The surface covered by the nanobody lay on a DNA alkylation repair protein from the Terrabacteria group, possibly a single domain of it. It was a largely helical patch, combining a hydrophobic N-terminal stretch with nearby aromatic and acidic side chains. All structures and outcomes described here came from computational prediction, and none from an assay.

Target sequence: MPYIVGGYLFDKPRDVLYDLARSQNLWERRTAIVSTAYFIKQGDVADTFTIAEMLLNDDHDLIHKALGGWLREAGKKDQQELLRFLDLHAATMPRTALRYAIEHLDKAQRDHYRGMKQAM

Starting nanobody: EVQLVESGGGLVQPGGSLRLSCAASGGTIGSFEVGWFRQAPGKEREFVAAIDVSEGYTAYADSVKGRFTISADNSKNTAYLQMNSLKPEDTAVYYCAKGDLDFNIDWGQGTLVTVSS

Backbone model:
Amino acid sequence: MPYIVGGYLFDKPRDVLYDLARSQNLWERRTAIVSTAYFIKQGDVADTFTIAEMLLNDDHDLIHKALGGWLREAGKKDQQELLRFLDLHAATMPRTALRYAIEHLDKAQRDHYRGMKQAM
Amino acid sequence: EVQLVESGGGLVQPGGSLRLSCAASGGTIGSFEVGWFRQAPGKEREFVAAIDVSEGYTAYADSVKGRFTISADNSKNTAYLQMNSLKPEDTAVYYCAKGDLDFNIDWGQGTLVTVSS
């Protein structure tokens, strides 16, 4: 889905992505985050982090993998924003999403965020 | 270079149905995304539906969910939009679109759908 939806919306209002992120349909929620790929490629990471935050409580493994992967890619363009996101969410976010998101951070950073686990 | 030709538009009463077709030539749709957009007079072109042809995953705009179904037939190199329970608000020129790996979009010429008594 990223090629049509993300390609079309790059220079337009992006409200449809947020509708998709709220969908009861798994594939539509995945489309919301994956469609930010083109924006990231162009250096625009804001929608990736906002949509990722909306999807943090999703229970489906496909969403966790998509979140982690695209957080990682957005972090390559703006590591400071990724670190801010992780400071807020690493303790509670799905472990698969965290593992993917931190993949390219250095070892000390990976150990830090991996160790941020909610005691419950 | 892929060329897309829409067909199946026309005049239909509220509550009616139409099936739009998007036939591709000059390339295959088999590994790519195909979608439908629409543009009503005086409005921006808006997303309607998309399908990942190889995986079969679909997405729909909220305004058409439950009423429209996108599909594809690789053997005919054609995508379809089945439109049921049509409303006057669905009146628009409907455009088929194909995305490529560089995020370029190839557009069809459009087919007019008019929903009116």

Residues were numbered sequentially along each chain, without an antibody numbering scheme. At the outset, the binder's CDR3 and framework packed against the target's Tyr3 to Tyr8 stretch, while Glu33 in CDR1 hydrogen-bonded to its backbone. Each step mutated the current lead, initially the starting nanobody. Mutated positions always belong to the binder.

The first step changed CDR2 isoleucine 51 to valine and threonine 58 to isoleucine. Ile51 had no consistent target contact, and Thr58 grazed the target's Trp27 and Glu28. Predicted engagement of the target waned sharply. No reliable pose emerged, and neither mutation could be blamed individually.

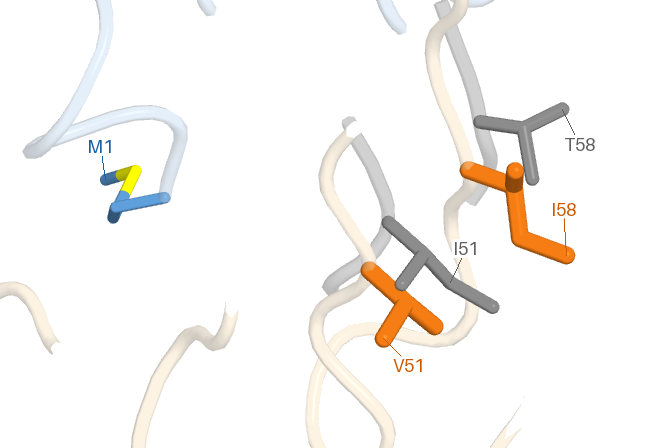
Isoleucine 51 to valine and threonine 58 to isoleucine near target Met1, with old side chains gray, new ones orange and target residues blue. Only one of the repeated predictions is pictured each time, with dashes for its possible hydrogen bonds; the description keeps to bonds found in a majority of the models.

Next, CDR3 lysine 98 was changed to alanine and phenylalanine 103 to glycine. Lys98 brushed the target's Ile4, while Phe103 packed against its Tyr3, Gly7, Ala37 and Tyr38. After these mutations, the binder was predicted to hold on more loosely than the current lead. Ala98 still brushed Ile4, but Gly103 made only faint contacts, and Glu33 lost its packing on Tyr3. Binder Ala59 gained packing on target Thr31, and Asp102 a salt bridge to target Lys41, apparently too little to offset the missing ring.

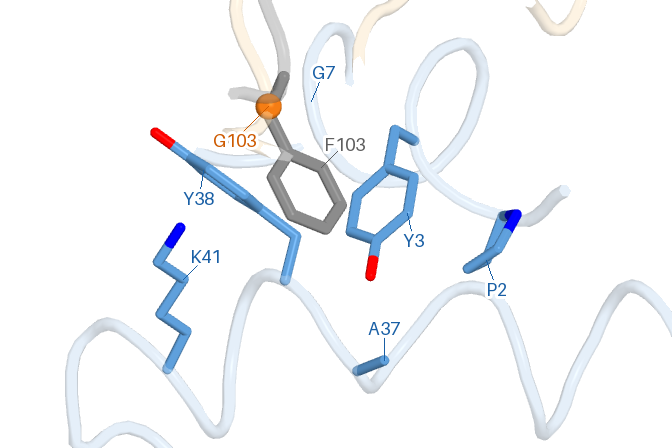
Phenylalanine 103 to glycine, with target Tyr3, Gly7, Ala37, Tyr38 and Lys41.

The third step changed isoleucine 105 to proline, at a CDR3 position resting on the target's Gly7 and Tyr8. Binding was expected to weaken greatly if this mutation was introduced. The variant could not be placed confidently, perhaps because proline restricts the backbone and would replace a well-fitted side chain.

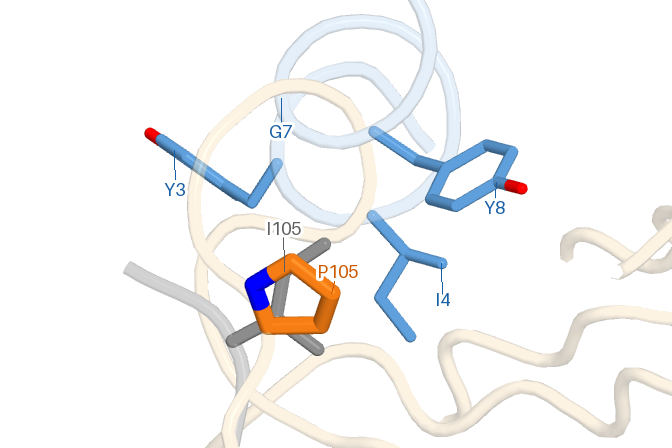
Isoleucine 105 to proline, overlaid on the earlier pose, with target Tyr3, Ile4, Gly7 and Tyr8.

The fourth step paired isoleucine 51 to tyrosine with aspartate 100 to valine. Of the original residues, only Asp100 in CDR3 reached the target, lightly, at Tyr3. Modelled engagement fell steeply. No dependable pose remained, and such sparse original contacts did not explain why.

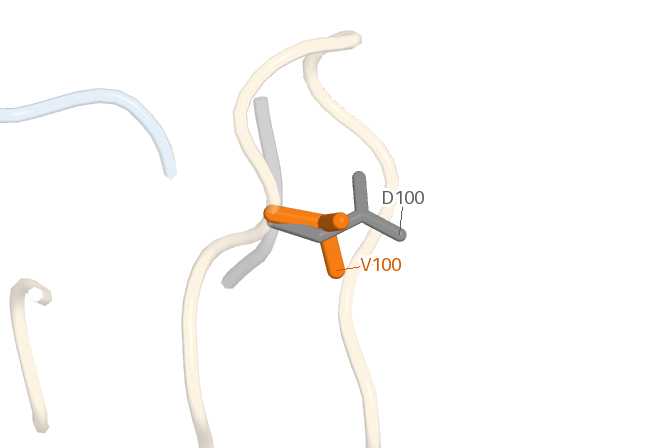
Close-up of aspartate 100 to valine, with no target residue near enough to draw.

Then alanine 97, at the base of CDR3 and just touching the target's Ile4, was changed to tyrosine. The variant was predicted to hold on far more loosely than the current lead. Its placement was uncertain, and the large ring may have lacked room there.

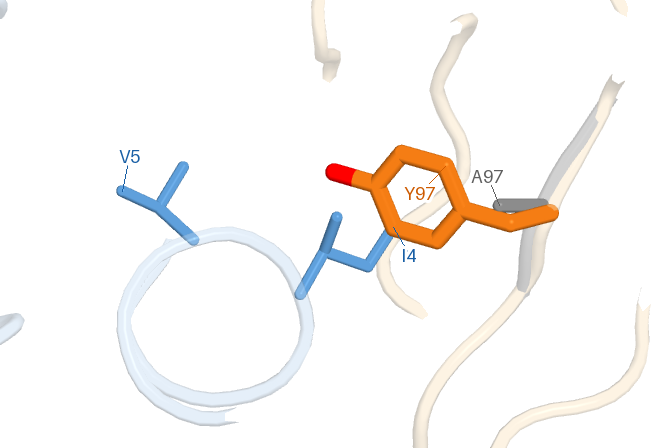
Alanine 97 to tyrosine, overlaid on the earlier pose, with target Ile4 and Val5.

The sixth step combined glycine 99 to leucine with isoleucine 105 to phenylalanine. Gly99 skimmed the target's Tyr3 and Ile4, and Ile105 lay against its Gly7 and Tyr8. With both introduced, binding was expected to weaken greatly. No credible complex was obtained; either added bulk could have crowded CDR3 against the helix.

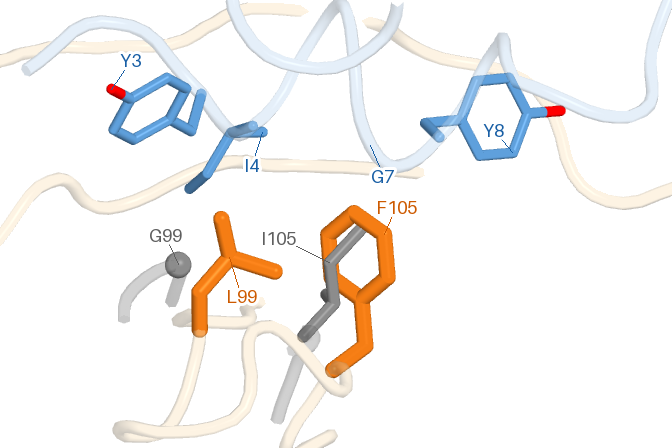
Glycine 99 to leucine and isoleucine 105 to phenylalanine, with target Tyr3, Ile4, Gly7 and Tyr8.

The seventh step changed tyrosine 57 to aspartate and phenylalanine 103 to leucine. Tyr57 in CDR2 packed on the target's Trp27, and Phe103 on its patch around Tyr3 and Tyr38. Computed engagement waned markedly. The pose became unreliable, plausibly because hydrophobic packing was disturbed at two separate sites.

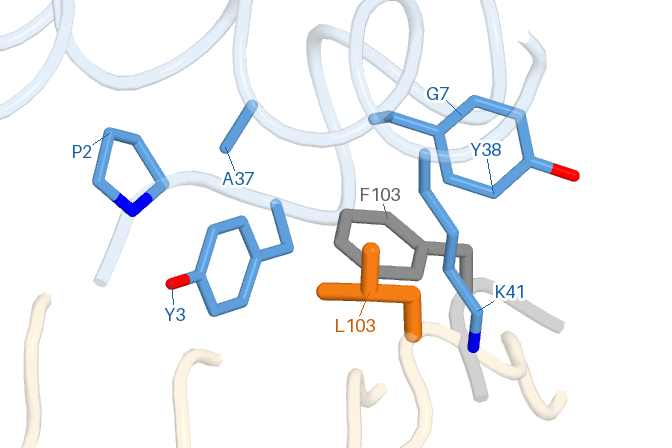
Phenylalanine 103 to leucine, with target Tyr3, Gly7, Ala37 and Tyr38.

The eighth step changed only phenylalanine 103 to valine, again replacing the ring that met the target's Tyr3, Gly7, Ala37 and Tyr38. Afterwards, the predicted hold was much looser than that of the current lead. No trustworthy pose was found, suggesting that hydrophobicity alone could not replace a flat ring. Why the earlier glycine variant had kept a pose was unclear.

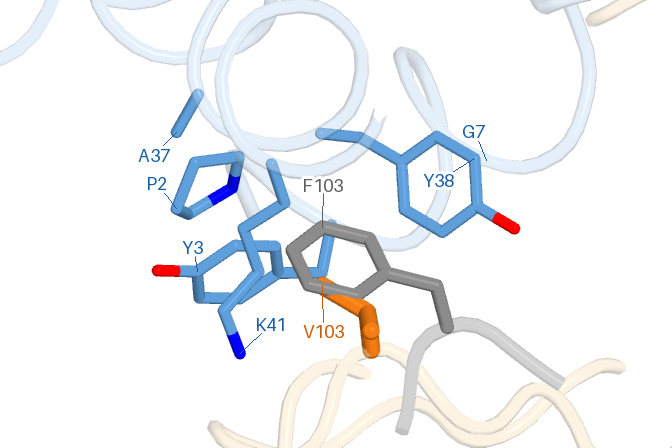
Phenylalanine 103 to valine, with target Tyr3, Gly7, Ala37 and Tyr38.

The ninth step joined tyrosine 57 to isoleucine with aspartate 100 to asparagine. The old residues packed on the target's Trp27 and grazed its Tyr3, respectively. Binding was expected to improve with this pair, and the variant became the current lead. Ile57 kept Trp27 and also reached Met1, while Asn100 still grazed Tyr3. Binder Phe47 and Ala50 gained packing on target Val16 and Met1, respectively, although Glu33 lost Pro2. Broader nonpolar packing may have helped, as may removal of a charge, but the two mutations were not separated.

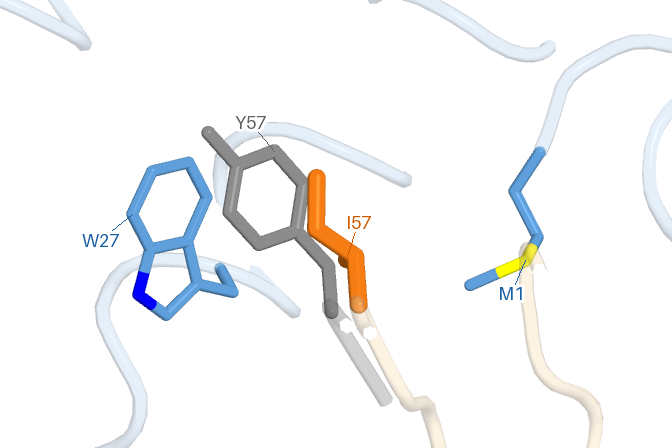
Tyrosine 57 to isoleucine, with target Met1 and Trp27.

In this new lead, phenylalanine 103 was changed to tyrosine, where the ring now lay against the target's Pro2, Tyr3, Gly7 and Tyr38. Predicted engagement intensified, and the mutation was carried forward. Tyr103 touched the same residues, so the contacts did not explain the gain. Its hydroxyl may have suited a partly exposed edge while the ring preserved the packing.

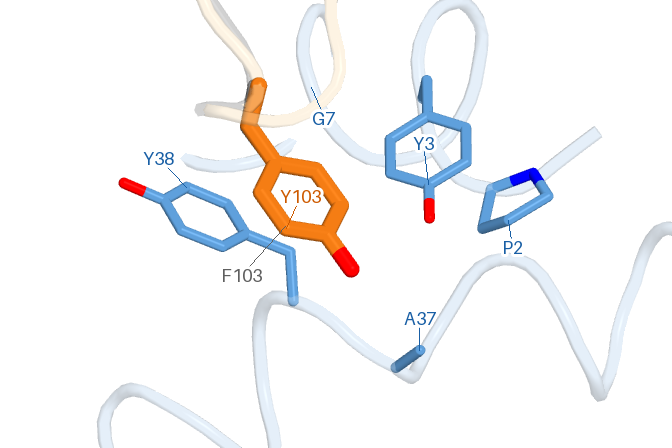
Phenylalanine 103 to tyrosine, with target Pro2, Tyr3, Gly7, Ala37 and Tyr38.

The eleventh step changed valine 34 to methionine and tyrosine 103 to phenylalanine. Val34 in CDR1 brushed the target's Ile4, and Tyr103 covered its Pro2, Tyr3, Gly7 and Tyr38. The binder was then predicted to hold on more loosely than the current lead. Met34 kept the faint contact, while Phe103 no longer packed on Pro2. This agreed with a preference for tyrosine, though methionine could also have contributed.

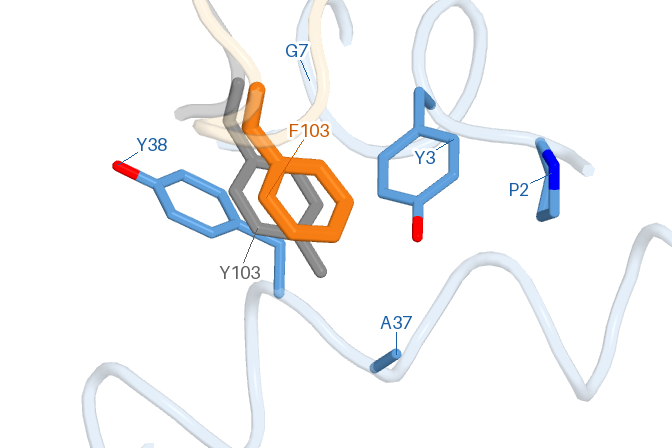
Tyrosine 103 to phenylalanine, with target Pro2, Tyr3, Gly7, Ala37 and Tyr38.

Next came alanine 59 to phenylalanine, at a CDR2 position in light contact with the target's Met1, Leu20, Glu28 and Thr31. If this ring was introduced, binding was expected to weaken severely. No confident arrangement was obtained, and the space among those neighbours was probably too tight.

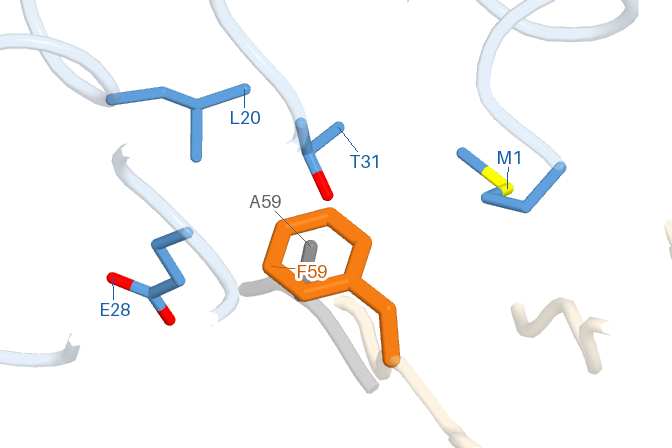
Alanine 59 to phenylalanine, with target Met1, Leu20, Glu28 and Thr31.

The thirteenth step changed leucine 101 to aspartate, where CDR3 leaned on the target's Tyr3. Modelled engagement dropped sharply. The variant had no reliable pose, probably because a short, charged side chain was a poor substitute for leucine against an aromatic ring.

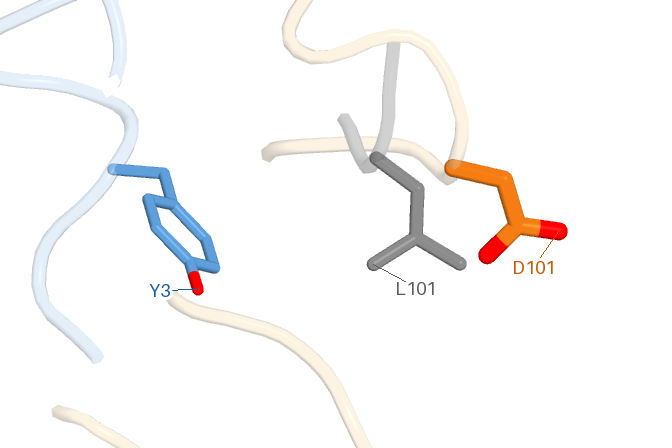
Leucine 101 to aspartate, with target Tyr3.

The fourteenth step combined threonine 58 to methionine with tyrosine 103 to leucine. Thr58 grazed the target's Met1 and Glu28, while Tyr103 packed on its Pro2, Tyr3, Gly7 and Tyr38. After these mutations, the predicted hold was far looser than that of the current lead. The complex could not be modelled confidently. Loss of the ring was a likely cause, although leucine was never tested there alone.

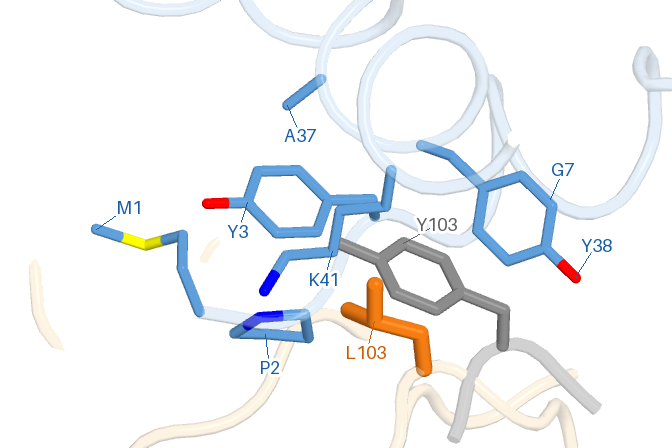
Tyrosine 103 to leucine, with target Pro2, Tyr3, Gly7 and Tyr38.

Then valine 34, in faint contact with the target's Ile4, was changed to alanine. Binding was expected to weaken with this mutation. Ala34 still brushed Ile4, and binder Glu33 and Ile57 even gained packing on target Pro2 and Met1, respectively, the latter contact having lapsed in the current lead. The contacts thus offered no explanation; valine may have supported CDR1 from within the fold.

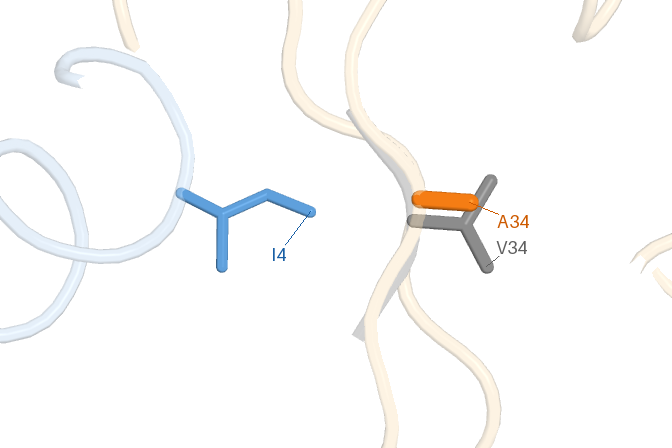
Valine 34 to alanine, with target Ile4.

The sixteenth step changed asparagine 100 to arginine, at a position that only skimmed the target's Tyr3. Predicted engagement persisted essentially unchanged, and the current lead was retained. Arg100 likewise skimmed Tyr3, suggesting that this side chain pointed mostly away from the interface.

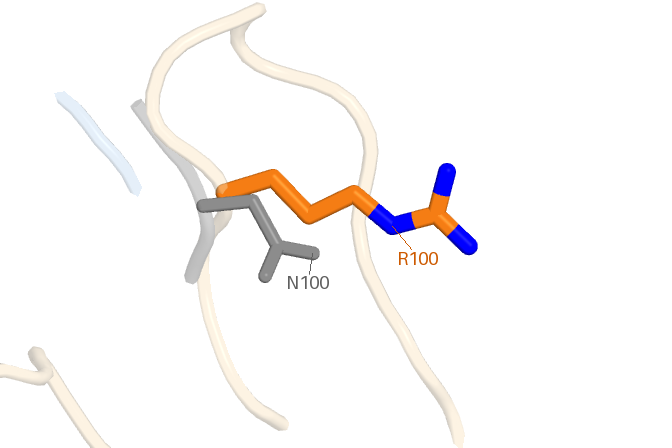
Close-up of asparagine 100 to arginine, with no target residue near enough to draw.

The best design overall came from the tenth step and carried tyrosine 57 to isoleucine, aspartate 100 to asparagine and phenylalanine 103 to tyrosine. It was predicted to bind far better than the starting nanobody, with moderate confidence in the modelled interface.

Final nanobody: EVQLVESGGGLVQPGGSLRLSCAASGGTIGSFEVGWFRQAPGKEREFVAAIDVSEGITAYADSVKGRFTISADNSKNTAYLQMNSLKPEDTAVYYCAKGNLDYNIDWGQGTLVTVSS

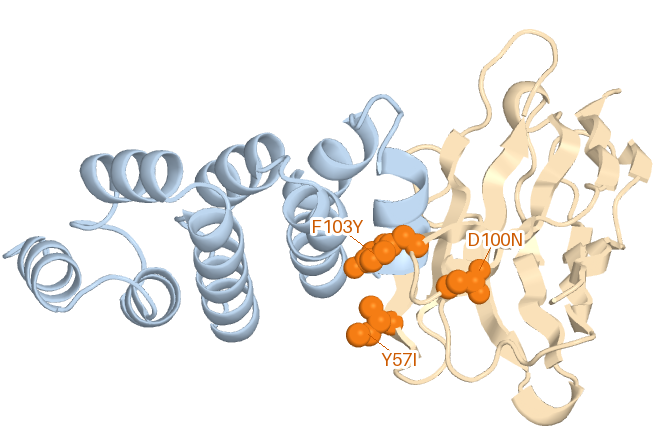
The whole final complex, with the target pale blue, the binder pale orange and side chains differing from the start as orange spheres.

For this target, the predictions favored nonpolar cover of the N-terminal helix. They called for an aromatic ring at binder position 103, preferably tyrosine, leucine at 101 against target Tyr3, and isoleucine at 105 against target Tyr8. Isoleucine at 57 suited target Trp27, although its benefit was inseparable from that of Asn100, which arginine could replace. Other binder contacts were retained but never tested by mutation: Glu33 bonding to the backbone of target Tyr3 and Ile4, Phe37, Phe47 and Trp107 packing on the helix, Arg45 bonding to target Tyr8, and Tyr60 and Lys65 engaging target Glu28. The predictions disfavored bulky rings at 59 and 97, aspartate at 101, proline at 105, alanine at 34 and loss of the ring at 103, even where the original residue had only grazed the target.